Substitutions in a Minibinder Against a DUF924 Domain-Containing Protein

The target was a DUF924 domain-containing protein from Gammaproteobacteria.

Target sequence: MSTVPIKPTDILDYWYSDFMQKHWFASTPALDELALVIVLDQFPLNMFRGKPESFRTERKAIDVTLNALKKGFDKQLSKDRLSFLFMPLMHSEKLEEQDLSVALFHRYGLTGNIKFAEHHREIVRMYGRFPHRNAILGRKSIPAEIEYLASKDAFKG

Starting binder sequence: SDDDAEFGEFGSGKEGALQDAKAIIIVLLVMKAALKVIKKAIKKADGKEAKKLKARYKRDKKYYKLLLAGLKALMEKYGIDDPETMSDYNYLAN

Predicted structure:
Amino acid sequence: MSTVPIKPTDILDYWYSDFMQKHWFASTPALDELALVIVLDQFPLNMFRGKPESFRTERKAIDVTLNALKKGFDKQLSKDRLSFLFMPLMHSEKLEEQDLSVALFHRYGLTGNIKFAEHHREIVRMYGRFPHRNAILGRKSIPAEIEYLASKDAFKG
Amino acid sequence: SDDDAEFGEFGSGKEGALQDAKAIIIVLLVMKAALKVIKKAIKKADGKEAKKLKARYKRDKKYYKLLLAGLKALMEKYGIDDPETMSDYNYLAN
């Protein structure tokens, strides 16, 4: 990924300028939405590591996931693809969306994701956010977060 | 292994690269389908519309080729050769 000369913004320009302006649907709606989730959630995290841009499209990715669930697209995708659809919920700093993440990984038997989803939820339950993002986003850490980040158990993102 | 700054939750190494490859394949599948639709639309269009569609096709095909090359490089770097991923790659490269 890091050696590929293509940037997330190039892919986002393609999907938003061409795809959302009454564009050709040549695949299923469920697969189209899944690809959009991956571009909004996974590509920025990989290409902007350690920078605020990593999280710029996170809310959009979460909203696409929530809309896909409302439309029942989760029932149209194979299990090996569903983890990508639900992944933005695991990145959310809202406890309600973290609860939904854990519930969905359990519901579909995505056993490889369950421990990670529960761990992400516990962090948001304890601190209301992901402390490892504080430095990246210019957020001041509170004392409990400073102690957590110094511990051996700190999740570093 | 818990670093969500990489694709998925499995982190580095071959397993993380396999997750990256799967994600790239999904995006390429959708792009390939869209390119086919644009190509057919060019055959039906005339004048200014055909010129716009040809420019769009050229731009989108360039991104497709770049992302496909990235997939191949990732697969080679980490020795990803499972039958399903190889089959998807061969389809996308054709």

All structures and outcomes below were computed rather than measured, and real binding may differ.

Mutant 1. In simulations of the complex, D2W+K22W was predicted to bind less favorably than the starting design. Tryptophans replaced charged residues in the binder's N-terminal loop and first helix. Neither sequence could be placed reliably on the target, so no contact explained the loss. The start remained the working design.

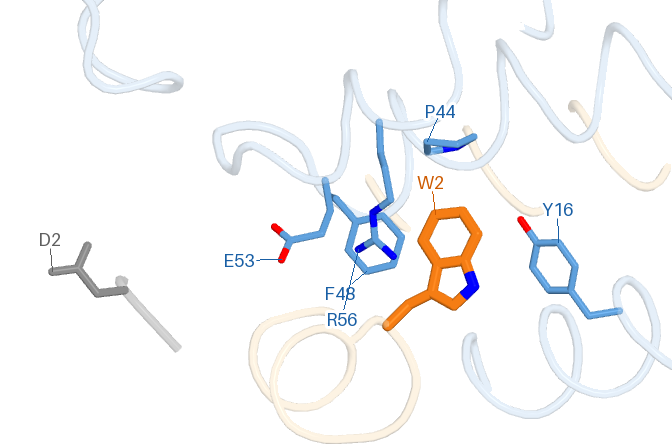
D2W near target Tyr16, Pro44 and Phe48, with the old binder overlaid on the new pose (old side chain gray, new orange, target residues blue). These views use one predicted model apiece and draw its polar contacts as dashes; the text counts only contacts that most of the models share.

Mutant 2. When F7L+F10Q was introduced, predicted binding held about steady. Two loop aromatics gave way to a smaller hydrophobe and an amide, but the binder's position stayed uncertain and neither substitution was kept.

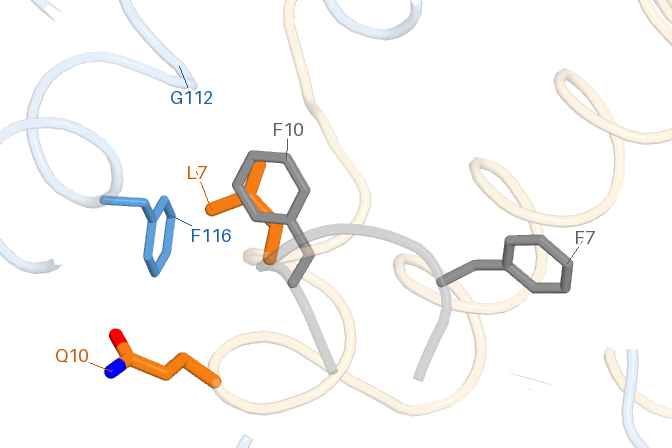
F7L+F10Q near target Gly112 and Phe116, with the old binder overlaid.

Mutant 3. According to the model, V30L+R59A likely diminished binding. It enlarged a hydrophobic residue in the binder's first helix and removed a positive charge from the second. With no dependable pose, the cause remained unclear. Both were dropped.

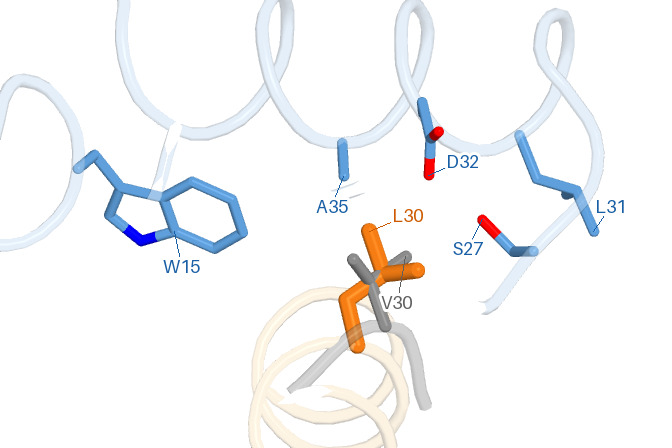
V30L near target Trp15, Leu31 and Ala35.

Mutant 4. For F7M+A23L, computed binding was lower. A flexible methionine replaced a loop aromatic, and the first helix gained bulk. Again there were no trustworthy contacts to interpret, and the working design stood.

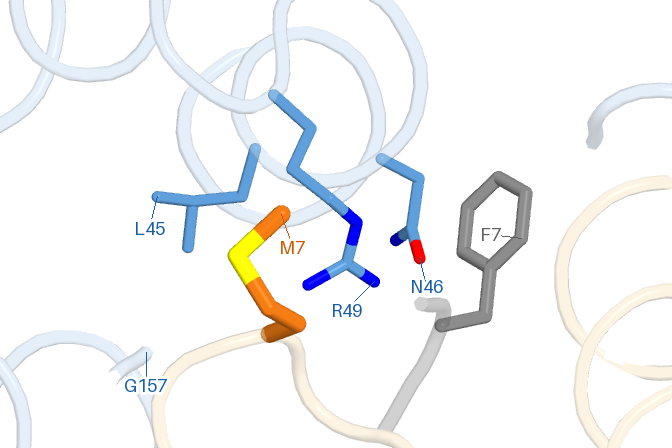
F7M near target Leu45, Asn46 and Arg49, with the old binder overlaid.

Mutant 5. The predicted effect of V37N was to strengthen binding, and this mutant became the working design. The binder now took a well-defined position, with Asn37 of its first helix grazing target loop residues Phe25 and Ala26. An amide may suit exposed loop backbone better than valine does, although such light contact did not fully explain the gain.

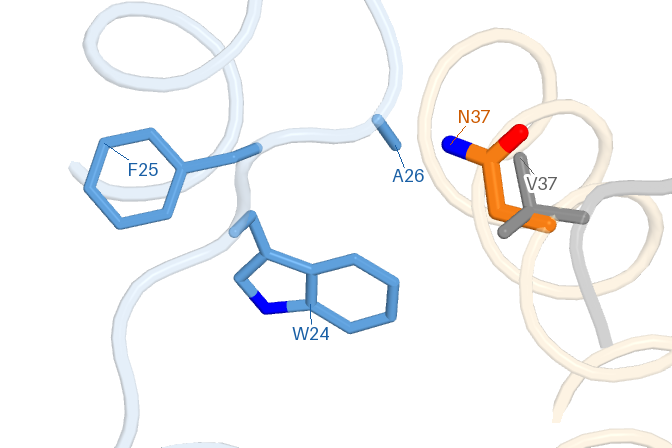
V37N beside target Trp24, Phe25 and Ala26.

Mutant 6. With A34R+G70Y introduced, modelled affinity held about steady. Binder Ala34 had skimmed target Trp24 and Ala26, whereas arginine lay against target Trp15 and formed a salt bridge with Asp32. In the second helix, Tyr70 reached target Val4, Ile6 and Met47, where glycine had made no lasting contact. The binder shifted, its Asp20 hydrogen-bonding to target Asn46 and its Ile26 leaving target Arg81. The added contacts brought no net benefit, and the pair was set aside.

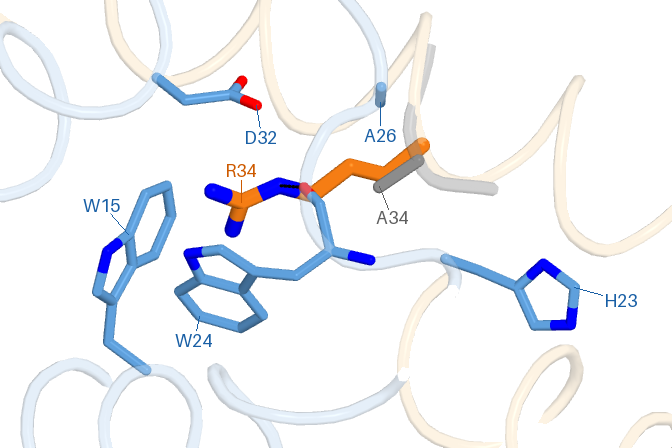
A34R among target Trp15, Trp24, Ala26 and Asp32.

Mutant 7. In simulations, A23V+L67Y was predicted to bind far less favorably than the working design, and it was discarded. Binder Ala23 had nestled against target Ile38 and Phe84, and binder Leu67 against target Phe43. Afterward, no reliable pose remained. Either larger side chain could have crowded this hydrophobic surface.

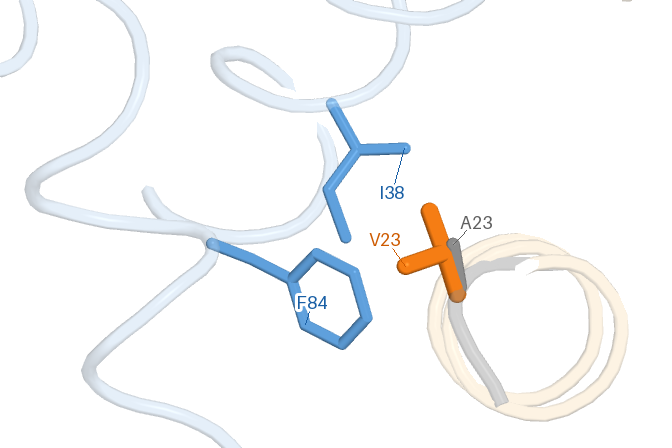
A23V overlaid on the earlier pose, near target Ile38 and Phe84.

Mutant 8. When D20E+Y63H was introduced, predicted binding improved, and both were carried forward. In the first helix, Asp20 had lacked a stable partner, but Glu20 hydrogen-bonded to target Asn46, perhaps through its longer reach. In the second, Tyr63 had touched target Asp10 and Tyr14, and the smaller histidine retained Tyr14. The two contributions could not be separated.

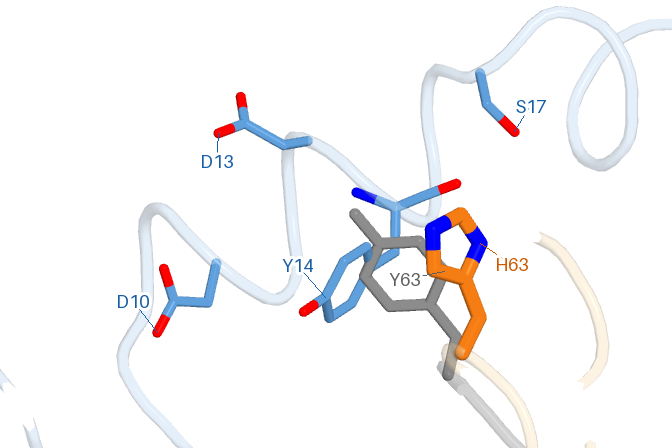
Y63H beside target Asp10 and Tyr14.

Mutant 9. The model suggested that E6D+E20K likely diminished binding. Binder Glu6 had rested on target Leu45, while the shorter aspartate only brushed target Arg49 and Gly157. Lys20 lost the hydrogen bond to target Asn46, the pose moved, and binder Arg56 left target Asp18. Any of these losses might have mattered, and the pair was rejected.

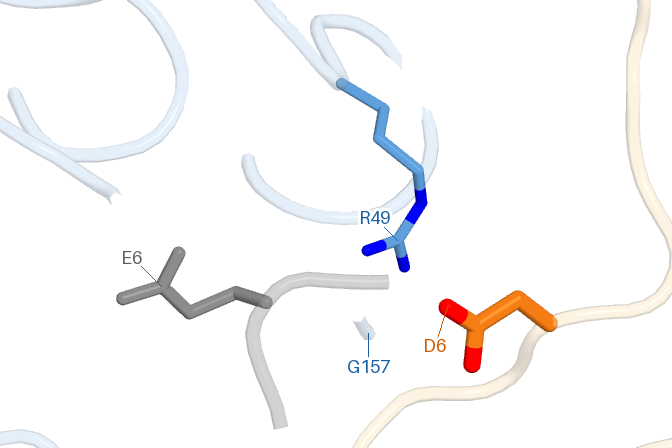
E6D near target Arg49 and Gly157, with the old binder overlaid.

Mutant 10. For A5D+I26F, expected binding was far lower, and neither was retained. Binder Asp5 lost alanine's faint contact with target Arg49. Ile26, in the first helix, had fitted among target Leu34, Ala35, Ile38, Arg81 and Phe84; phenylalanine exchanged Phe84 for Leu31. As the pose shifted, binder Lys22, Ala23 and Val30 parted from target Phe84, Ile38 and Leu31, respectively. The rigid ring may have pried the helix away.

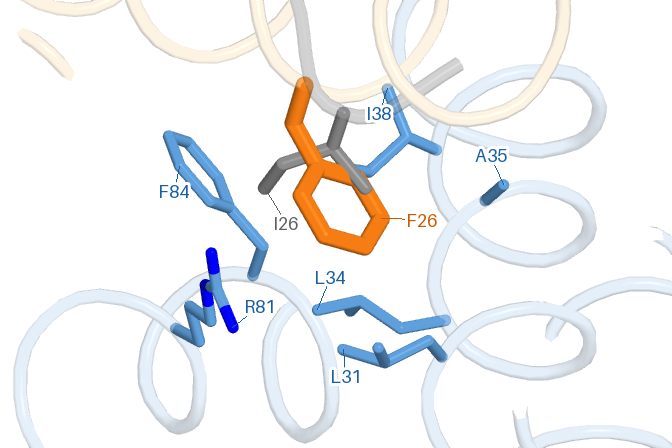
I26F among target Leu31, Leu34, Ile38 and Phe84.

Mutant 11. E9F+D60N was predicted to leave binding much as it was. Binder Glu9 had touched target Met87 and Met90 and hydrogen-bonded to His91 and His120; phenylalanine instead met target Asn113 and Phe116. Binder position 60 traded target Phe19 for packing and a hydrogen bond with Tyr14, while binder Arg56 left target Asp18. Gains and losses possibly cancelled, and the working design was unchanged.

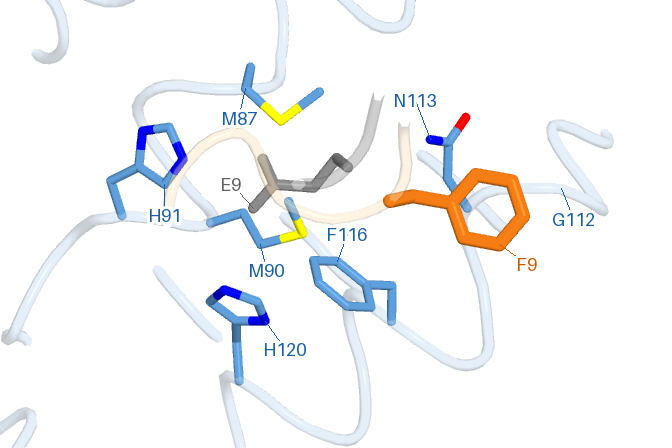
E9F near target His91, Asn113, Phe116 and His120.

Mutant 12. With S1V+G8M introduced, computed affinity stayed roughly level. The binder's first residue found no steady partner in either form. Loop Gly8 had grazed target Phe116, whereas methionine lay against target Gln42 and Phe84. Binder Arg56 again lost target Asp18. Neither substitution was adopted.

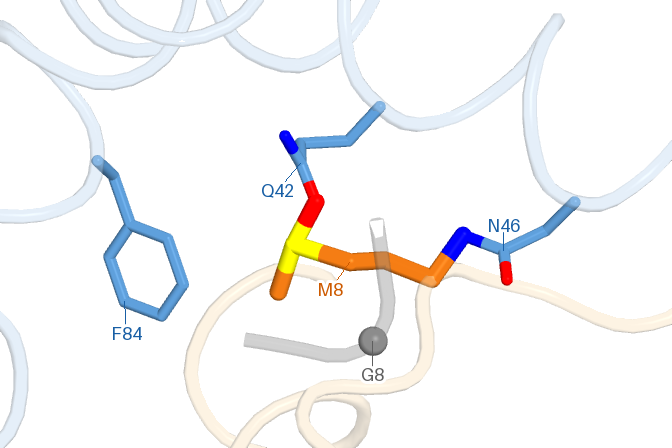
G8M near target Gln42, Asn46 and Phe84, with the old binder overlaid.

Mutant 13. In simulations, E9G+A34R was predicted to bind more favorably, and it became the working design. Gly9 gave up glutamate's hydrogen bonds, only skimming target Met87, His91 and Phe116. Arg34 kept alanine's contact with target Phe19 and added Phe25. The binder resettled, its Gly8 backbone hydrogen-bonding to target Gln42 and its Arg59 and Asp60 engaging target Tyr14. Glycine's flexibility may have let the loop fit better, although it was never tested alone.

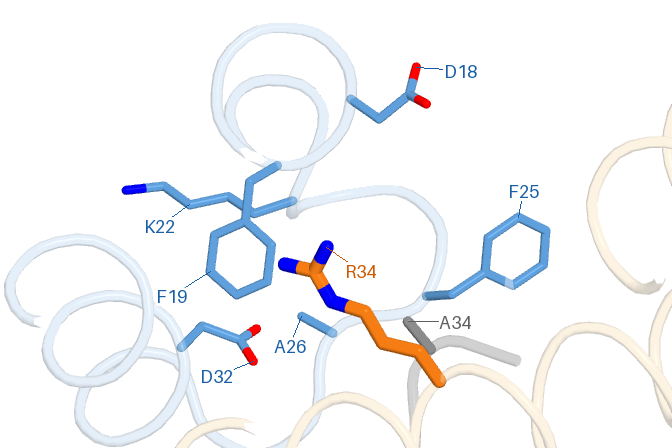
A34R near target Phe19, Phe25 and Asp32.

Mutant 14. When F10Y+R34G was introduced, modelled binding changed little. Tyr10 preserved phenylalanine's packing against target Gln42, Ser83, Phe84 and Met87, adding hydrogen bonds to Ser83 and the Phe84 backbone. Gly34 lost target Phe19 and Phe25, but binder Val30, Asn37 and Arg56 gained contacts with target Phe25, Ala26 and Trp24, respectively. These gains may have offset the missing arginine. The pair was not kept.

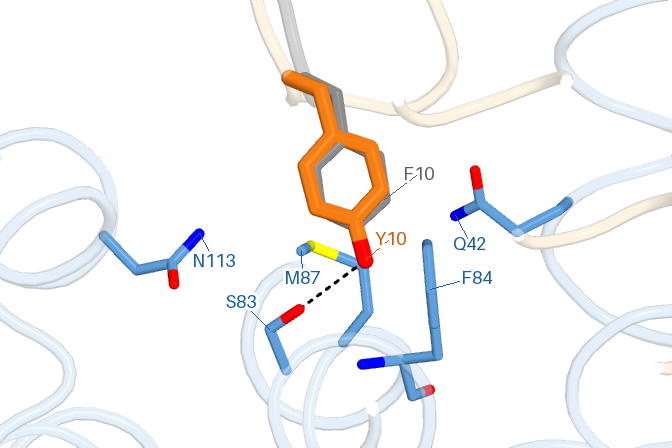
F10Y among target Gln42, Ser83, Phe84 and Met87.

Mutant 15. By the model's account, E6D+E20H likely enhanced binding, and both entered the working design. Glu6 had lain against target Gly157; Asp6 touched target Phe116 and hydrogen-bonded through its backbone to target Arg49. His20 kept glutamate's hydrogen bond to target Asn46 and added packing against Phe43. Since E6D had fared worse alongside lysine, histidine was a plausible source of the gain, though the surrounding sequence also differed.

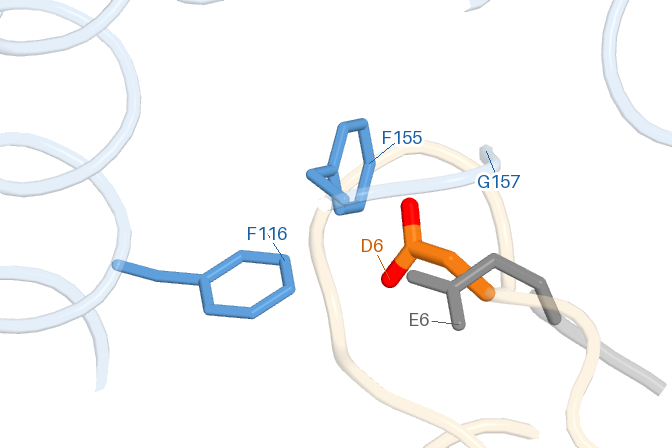
E6D near target Phe116, Phe155 and Gly157.

Mutant 16. For F10A+K77H, predicted binding was far lower, and the mutant was discarded. Ala10 lost all of phenylalanine's contacts, and His77, in the second helix, lost lysine's contact with target Thr3. The pose shifted, detaching binder Ala5 and Asp6 from target Arg49, and Asp6 from target Phe116. The ring probably anchored the loop in this pose; its removal in mutant 2 may have mattered little because that design had no settled pose.

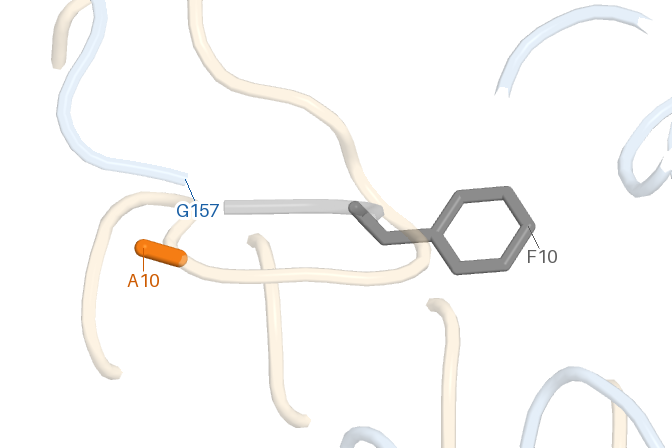
F10A with target Gly157, the old binder overlaid on the new pose.

The best design was mutant 15, which carried E6D+E9G+D20H+A34R+V37N+Y63H relative to the start and was predicted to bind far better.

Final binder sequence: SDDDADFGGFGSGKEGALQHAKAIIIVLLVMKARLKNIKKAIKKADGKEAKKLKARYKRDKKHYKLLLAGLKALMEKYGIDDPETMSDYNYLAN

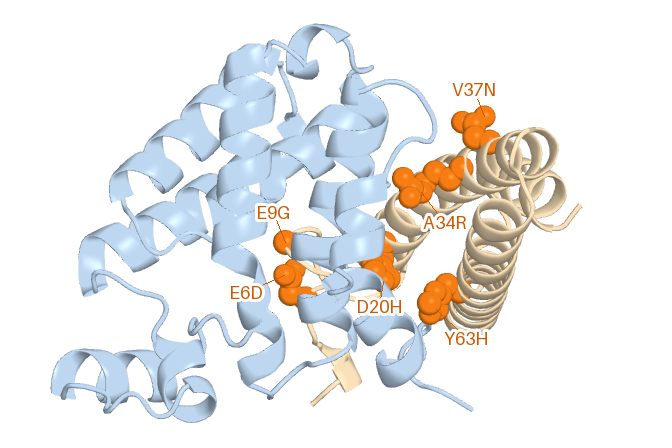
The final complex, with the target pale blue, the binder pale orange and side chains that differ from the start as orange spheres.

The predictions favored a first helix presenting compact hydrophobic residues (Ala23, Ile24, Ile26, Val27 and Val30) to the target surface around Leu31, Ile38, Phe43 and Phe84. Polar side chains suited its flanks, with binder His20 hydrogen-bonding to target Asn46 and binder Asn37 to the backbone of target Phe25. Only V37N was tested alone, and binder Arg34 appeared replaceable. The second helix added support, with Asp60 and His63 on target Tyr14 and Leu67 on target Ile6 and Phe43.

In the binder's loop, the predictions favored an aromatic ring at position 10, flexible glycine at 9, and backbone hydrogen bonds from positions 6 and 8. On the evidence of paired substitutions, they disfavored extra bulk at 23, 26 or 67, lysine at 20 and alanine at 10.